Point mutations in a 63-residue minibinder against a PIN domain-containing protein

The target is a PIN domain-containing protein from the TACK group of archaea, and the sequence used here may be one domain of it.

Target sequence: MRRILLDSSFLLGITELSIGMEELMSIYPRAELLTTRSVIRELSQLAGRKRRAKVAIEVIRGYDVRVLEEFDGEADEDIVRAAKQLGCAVVTFDLKLKNELLREGVPVVYLRAKKKLVLEDPSKLSED

Starting binder, the first reference: MSYREKLKKAALELAKISKNREIYREAYKKADGLSEDQARFLYARVFRDYLIIKYYGEEALNQ

A model of the two together, with the target as the first chain:
């Protein structure tokens, strides 16, 4: 079972893109879904003015996403730290965060230009 | 809560607010016959439709 950490950009994009939880589940059946307290705080602050953030919070609730309470600082920094500490992949639509995660050796699920989620795993890019 | 149970709950809620409620009543009826993996896939679609209708209106589904 793969553990997948959900960042804010993925959660905010679910209703505006044809790609979201259905696509993620088709690629990673039985994925354990995680996020950080800092991501939830960021979404909660946006929810007063953005319907997408209200939707994102309902997705977290509807999929019983596990909240990592010990990560309650800056959202992007926490995603990187949590993924490294727990050894999990991250799904994100944010190109800057994706590049940082790959530099840190974290596998990333990202949206390729069309409608496809793909995994890039730095450990598999090495020639032995 | 199992994804079969989540699917049933979402399908019932969606049938209350959708113009196309028969699709979601059918999803409810099918749920107990699905594996957990099958239920999770259908839940992902049904729950997404529910959230779109709830927050953006049914017209947003048919863009």
């Amino acid at each position: 079972m793969r553990r997948i950490l959900l960042d804010s950009s993925f959660l905010l994009g679910i209703t505006e893109l044809s790609i979201g939880m259905e696509e993620l589940m088709s690629i990673y059946p039985r994925a354990e879904l995680l996020t950080t307290r800092s991501v939830i705080r960021e979404l909660s602050q946006l929810a007063g003015r953005k319907r997408r953030a209200k939707v994102a919070i309902e997705v977290i609730r509807g999929y019983d996403v596990r909240v990592l309470e010990e990560f309650d600082g800056e959202a992007d920094e926490d995603i990187v730290r949590a993924a490294k500490q727990l050894g999990c992949a991250v799904v994100t639509f944010d190109l800057k965060l994706k590049n940082e995660l790959l530099r840190e050796g974290v596998p990333v699920v990202y949206l390729r230009a069309k409608k496809k989620l793909v995994l890039e795993d730095p450990s598999k890019l090495s020639e032995d | 809560m199992s994804y079969r149970e989540k699917l049933k709950k979402a399908a019932l809620e969606l049938a209350k607010i959708s113009k196309n409620r028969e699709i979601y009543r059918e999803a409810y009826k099918k749920a107990d016959g699905l594996s957990e993996d099958q239920a999770r896939f259908l839940y992902a679609r049904v729950f997404r439709d529910y959230l779109i209708i709830k927050y953006y209106g049914e017209e947003a589904l048919n863009q």

The structures described here are computed models, and whether a mutation strengthened, weakened or left binding unchanged was also decided by computation, not by experiment.

The first mutant carried Arg45→Met, in the binder's third helix. The complex between the target and this mutant was predicted to bind less tightly than the reference, so the starting design stayed in place. Arg45 had packed on the target's Glu22 and formed a salt bridge with it. Met45 still packed there, but it has no charge to offer an acidic residue, which probably explains the loss.

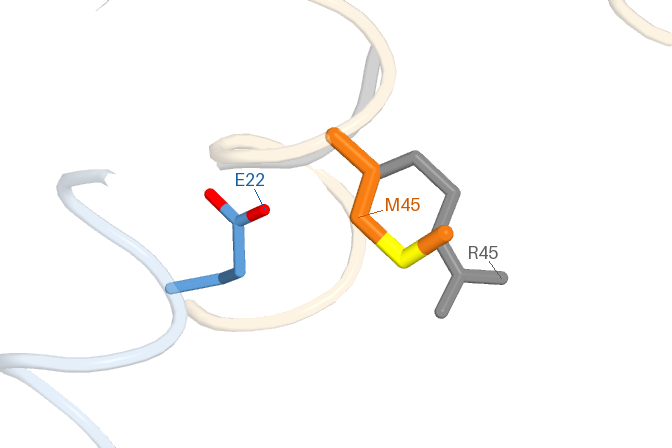
Arg45→Met beside the target's Glu22, with the old side chain gray, the new one orange and the target blue. Here and below, any dashes link polar atoms that lie close in one sampled model; some don't hold up in repeat predictions, and the text doesn't count them.

Next came Asp37→Lys, near the start of helix 3. For this mutation the computed verdict on binding was no change, and the reference was kept. Asp37 had formed a salt bridge with the target's Arg30. Lys37 gave that up and packed on the target's Pro29 instead, while the binder's Tyr3 gained a hydrogen bond to the backbone of Tyr63. The new contacts may have made up for the lost one.

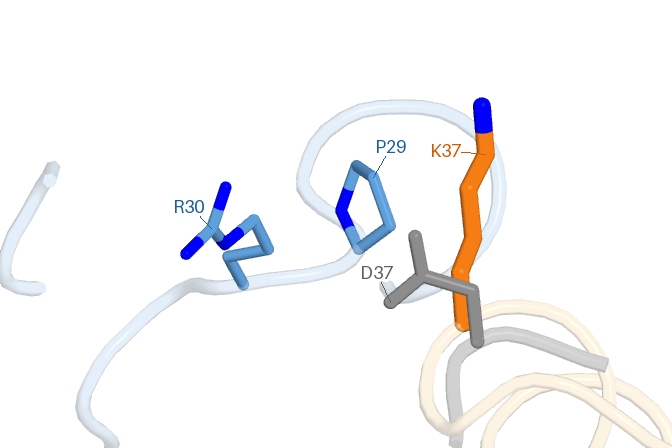
Asp37→Lys near the target's Pro29 and Arg30.

Lys54→His changed a residue toward the far end of helix 3. It was predicted to be a setback, and the reference did not change. Lys54 had formed a salt bridge with the target's Glu58, whereas His54 made no lasting contact with the target. Histidine is shorter than lysine and mostly uncharged at neutral pH, so it is a weak substitute opposite an acidic residue.

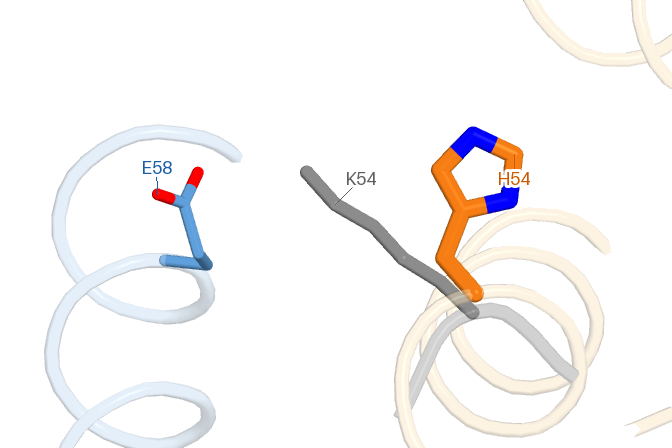
Lys54→His near the target's Glu58.

Lys6→Ile + Tyr56→His altered helix 1 and the end of helix 3 together. With both, the binder was expected to hold the target far less firmly, and the reference stood. Lys6 had formed a salt bridge with the target's Asp64 and a hydrogen bond to the backbone of Gly62; Ile6 kept neither. Tyr56 had packed on Arg51 and hydrogen-bonded to the backbone of Arg52, but His56 made only slight contact. Isoleucine cannot pair with an acid, though the pair of mutations leaves the blame undivided.

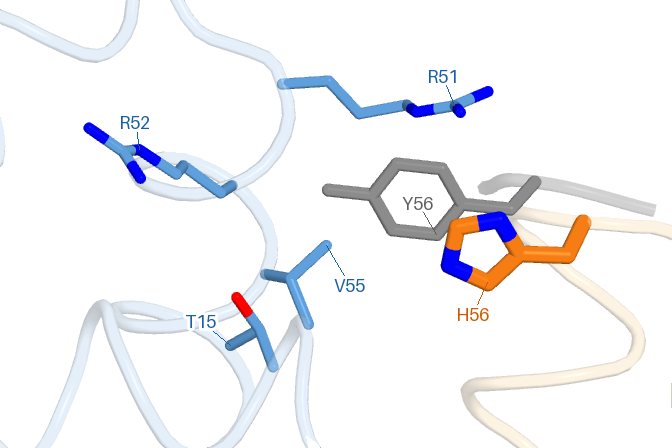
Tyr56→His among the target's Thr15, Arg51, Arg52 and Val55.

Tyr43→Glu + Arg48→Lys changed two positions in helix 3. The complex with this mutant was modelled as binding far less tightly than the reference, which was retained. Tyr43 had packed on the target's Gly62 and Tyr63 and hydrogen-bonded to the backbone of Gly62; Glu43 only grazed Tyr63. Lys48 did gain a salt bridge with Glu22 and a hydrogen bond to the backbone of Leu17, but Arg45 lost its own salt bridge with Glu22. Replacing an aromatic ring with a charged side chain against Tyr63 is a likely part of the problem.

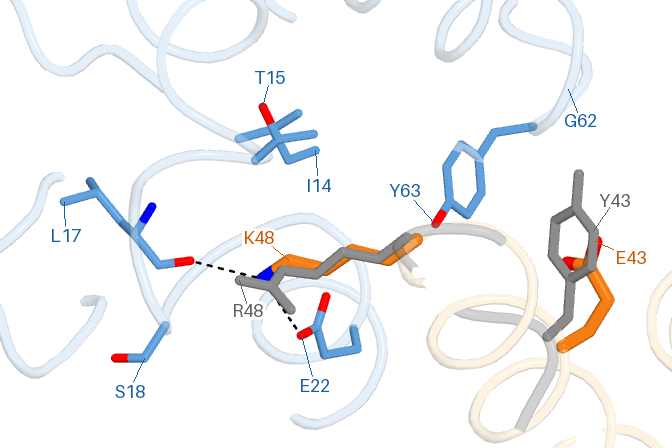
Tyr43→Glu and Arg48→Lys, with the target's Glu22, Gly62 and Tyr63 among the residues drawn.

Tyr56→Glu returned to the end of helix 3, this time alone. The computed verdict for binding was impairment, and the reference carried on unchanged. The packing of Tyr56 on the target's Arg51 and its hydrogen bond to the backbone of Arg52 both disappeared, leaving Glu56 with passing contact to Thr15 and Arg51. An acid near two arginines might sound attractive, but no salt bridge formed in the model, and the aromatic surface was gone.

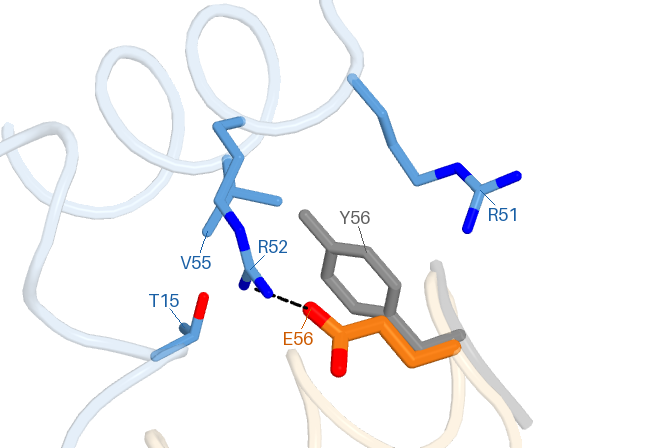
Tyr56→Glu near the target's Arg51 and Arg52.

Arg48→Glu + Tyr55→Glu introduced two acids into helix 3. The pair was predicted to be a severe setback, so the reference remained. Arg48 had made only light contact with the target, but Tyr55 had packed on Lys54, Val55 and Glu58 and hydrogen-bonded to Glu58. The model could not place either new side chain reliably, so its contacts cannot explain the result in detail. One plausible factor is a negative charge introduced near the target's Glu58.

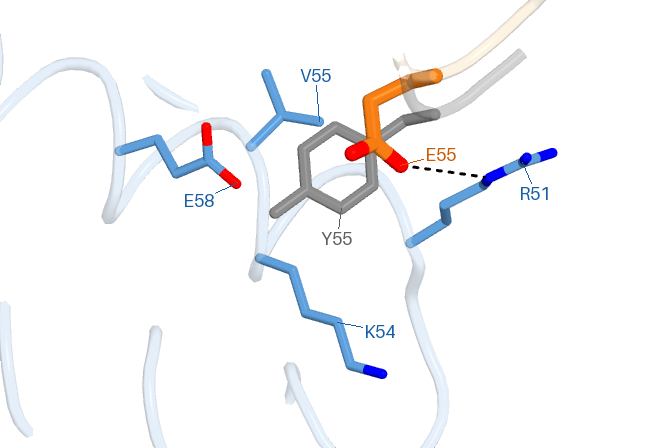
Tyr55→Glu near the target's Arg51, Lys54, Val55 and Glu58.

Ala44→Phe put a large ring in the middle of helix 3. With it, the binder was predicted to hold the target less firmly, and the reference was not replaced. Ala44 had packed on the target's Met21 and Glu22. Phe44 packed on Met21, Met25 and Tyr63, and some new hydrogen bonds appeared, yet Tyr3 lost its packing on Tyr63 and Lys6 its hydrogen bond to the backbone of Gly62. The ring may simply be too big for this spot, disturbing its neighbors.

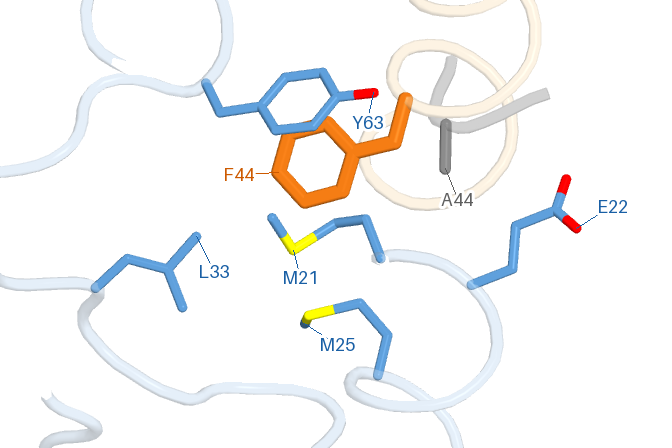
Ala44→Phe among the target's Met21, Glu22, Met25 and Tyr63.

Tyr24→Arg + Tyr43→Phe paired a helix 2 residue with one in helix 3. The complex between the target and this mutant was predicted to bind more tightly than the reference, and it became the new reference. Residue 24 made no steady contact with the target before or after. Phe43 kept the packing on Tyr63 but lost the hydrogen bond to the backbone of Gly62, while Lys6 newly packed on Tyr63 and Asp64. A greasier ring may suit Tyr63, although the two mutations were not separated.

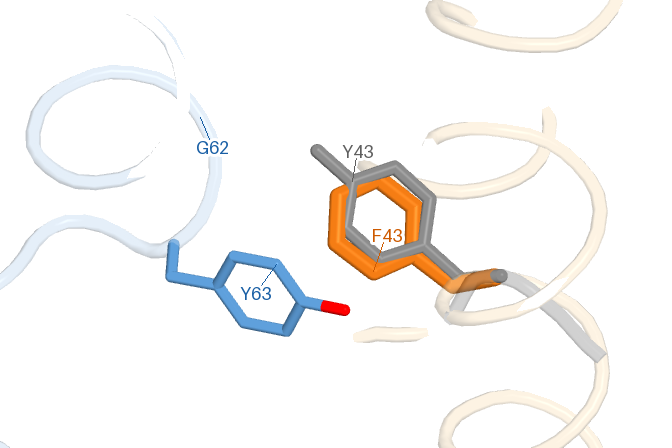
Tyr43→Phe beside the target's Gly62 and Tyr63.

Asp37→Tyr + Arg40→Leu changed the early part of helix 3. If both are introduced, the predicted verdict is marked impairment, and the reference held its place. Asp37 had formed its salt bridge with the target's Arg30, and Arg40 had packed on Met25 and Pro29. Neither replacement could be positioned with confidence, so the contacts do not show why the mutant fared so badly.

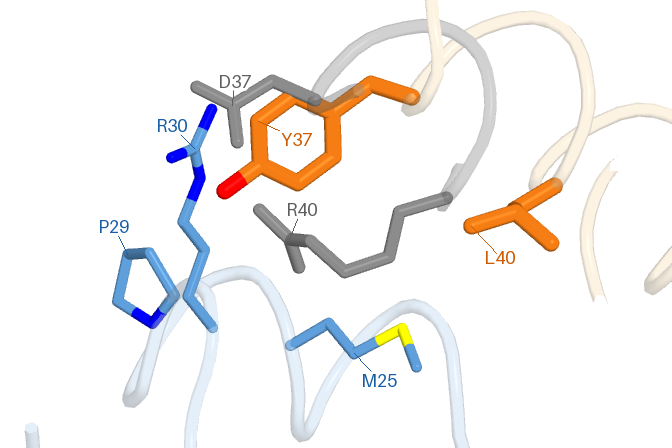
Asp37→Tyr and Arg40→Leu laid onto the earlier design's pose, with the target's Met25, Pro29 and Arg30.

Met1→His + Tyr55→Glu joined the binder's first residue to a helix 3 position seen before. The combination was predicted to be a large setback, leaving the reference as it was. Met1 had hardly touched the target. Glu55 kept its backbone hydrogen bond to Arg51 and gained a salt bridge with Lys54, but it lost the packing and hydrogen bond to Glu58. It now sat close to that residue with the same negative charge, a likely source of repulsion.

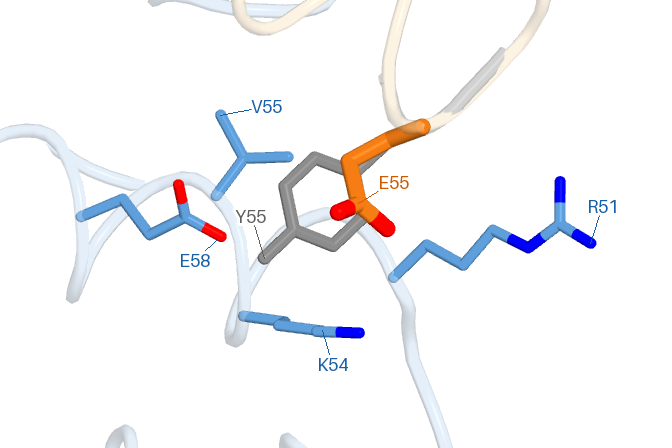
Tyr55→Glu near the target's Arg51, Lys54, Val55 and Glu58.

Tyr3→Phe + Arg40→Leu touched helices 1 and 3. With these mutations, the binder was predicted to hold the target much less firmly, and the reference survived. Tyr3 had packed on the target's Met25 and Tyr63, and Arg40 on Met25 and Pro29. Again the model gave no dependable placement for either new side chain, so the cause stays open.

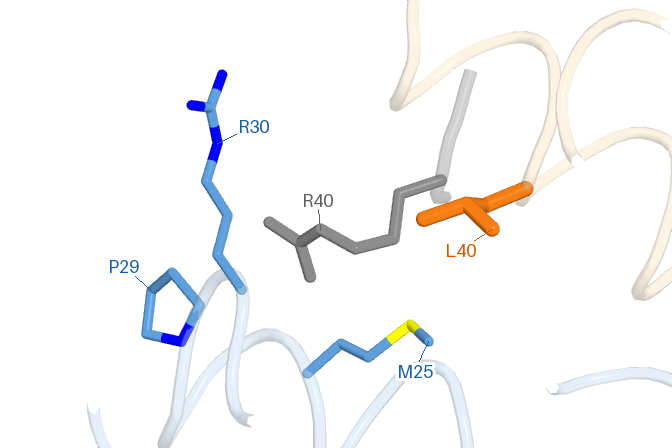
Arg40→Leu laid onto the earlier design's pose, near the target's Met25, Pro29 and Arg30.

Arg40→Pro + Phe41→Leu changed adjacent residues in helix 3. The complex with this mutant was predicted to bind more tightly than the reference, whose place it took. Pro40 packed on the target's Met25 and Pro29, just as Arg40 had. Leu41 kept Glu22 and Ser26 but let go of Met25, which Ala44 then packed on. Asp37 lost its salt bridge with Arg30, and Ile52 its packing on Thr15. One possible reason is that the smaller Leu41 left room for Ala44 to approach Met25.

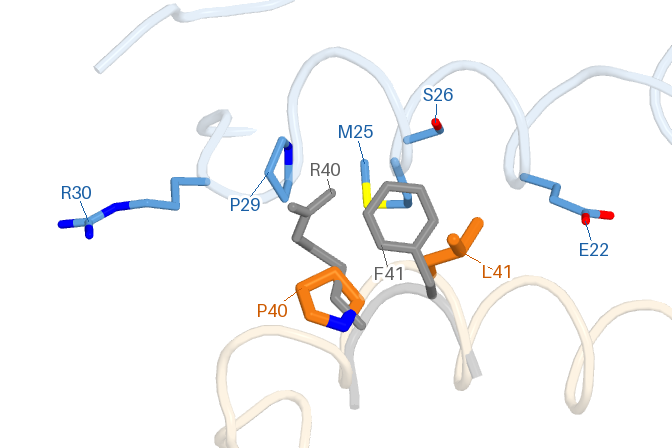
Arg40→Pro and Phe41→Leu near the target's Glu22, Met25, Ser26 and Pro29.

Arg45→Lys revisited the residue facing the target's Glu22. For this single mutation, the computed verdict was improvement, and the mutant became the reference. Lys45 packed on Glu22 and kept the salt bridge, as Arg45 had, while Lys54 added packing on Glu58 to its existing salt bridge. The positive charge was preserved, which fits the earlier loss with methionine, but the contacts do not clearly show why lysine should beat arginine.

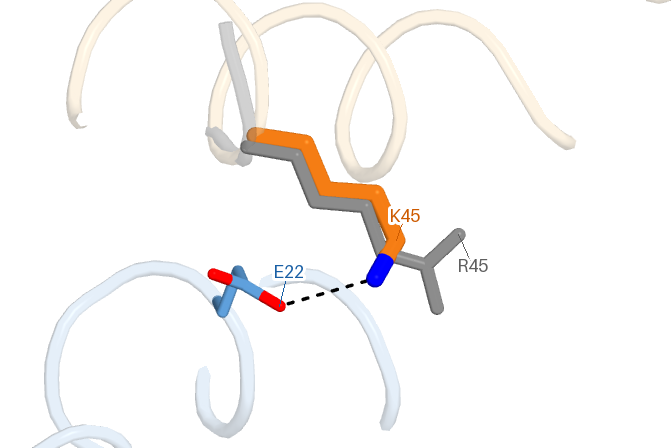
Arg45→Lys beside the target's Glu22.

Asn20→Pro + Phe43→Tyr combined a loop residue with a return to tyrosine in helix 3. The pair was predicted to be a setback, and the reference was kept. Residue 20 made no steady contact either way. Tyr43 packed on the target's Gly62 and Tyr63 as Phe43 had, and regained the hydrogen bond to the backbone of Gly62. Asp37 also recovered its salt bridge with Arg30, but Lys54 lost its packing on Glu58. The extra polar contacts evidently did not make up for whatever was lost.

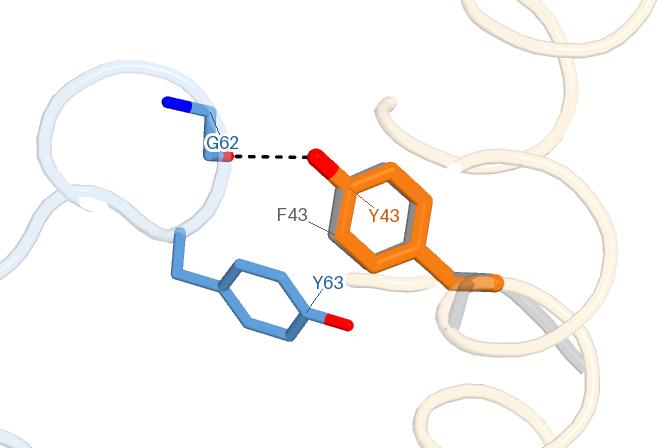
Phe43→Tyr beside the target's Gly62 and Tyr63.

Phe43→Tyr + Lys54→Asn tested the same tyrosine with a different partner. With both, the binder was predicted to hold the target less firmly, and the reference stayed. Tyr43 again gained its hydrogen bond to the backbone of Gly62. Asn54, however, made no steady contact, where Lys54 had packed on and formed a salt bridge with the target's Glu58. Losing that positive charge probably contributed, as it may have with histidine.

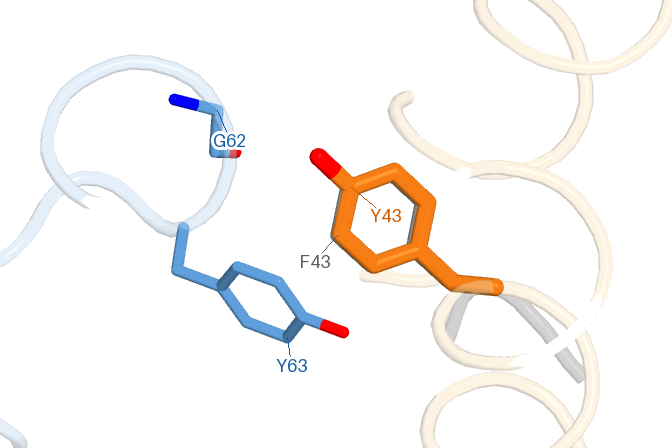
Phe43→Tyr beside the target's Gly62 and Tyr63, from the mutant that also carries Lys54→Asn.

Pro40→Ala + Tyr56→Glu altered both ends of the helix 3 contact surface. The complex with this mutant was predicted to bind far less tightly than the reference, which was left unchanged. Ala40 kept packing on the target's Pro29 but not on Met25, and Glu56 barely met Arg51, where Tyr56 had packed on Thr15 and Arg51. Lys45 also lost its salt bridge with Glu22. The smaller alanine and the missing aromatic ring could both matter; their shares are unknown.

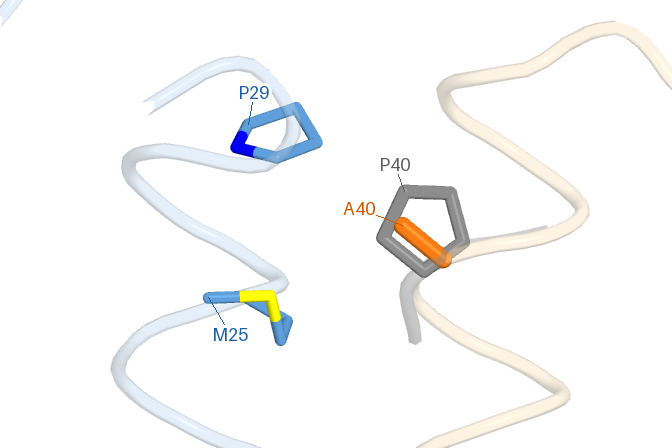
Pro40→Ala near the target's Met25 and Pro29.

Ile52→Thr changed a helix 3 residue that made no steady contact in the reference. If it is introduced, the predicted verdict for binding is impairment, and the reference was retained. Thr52 made no steady contact either. The only recorded change was that Lys54 lost its packing on the target's Glu58, which leaves the result largely unexplained.

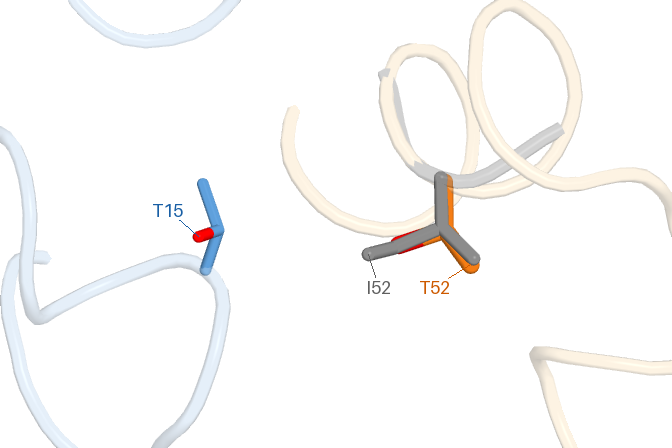
Ile52→Thr near the target's Thr15.

The best design overall is therefore the Arg45→Lys mutant, which also carries Tyr24→Arg, Tyr43→Phe, Arg40→Pro and Phe41→Leu. It was predicted to bind far better than the starting binder.

Final binder: MSYREKLKKAALELAKISKNREIRREAYKKADGLSEDQAPLLFAKVFRDYLIIKYYGEEALNQ

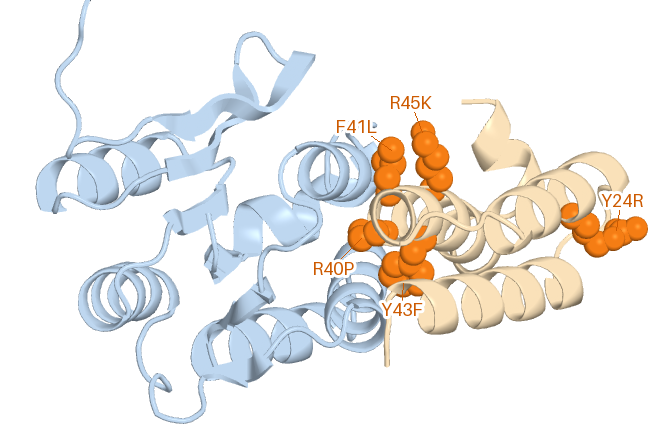
The whole final complex, with the target pale blue, the binder pale orange and the side chains that differ from the start shown as orange spheres.

Taken together, the predictions favor a binder whose third helix carries most of the interface, with Tyr3 and Lys6 supporting it from helix 1. Position 45 wants a positive charge opposite the target's Glu22: lysine did best, arginine came next and methionine fell behind. Position 54 likewise favors lysine facing Glu58; histidine alone was worse, and asparagine was worse in a pair. Lys6, near Asp64, seems worth keeping, though its replacement was tried only alongside another mutation.

Aromatic side chains are favored at 43, 55 and 56. Phenylalanine looks better than tyrosine at 43, although every comparison there included a second mutation. Glutamate is best avoided at all three; only at 56 was it tested alone, and at 55 it puts like charge near Glu58. Position 44 favors a small alanine over phenylalanine. Proline at 40 and leucine at 41 improved the prediction as a pair, while leucine at 40 appeared only in mutants that did much worse. Position 37 seems tolerant, since exchanging its salt bridge with Arg30 for other contacts cost nothing in the model. Finally, isoleucine is favored over threonine at 52, a reminder that a residue without steady target contact can still matter.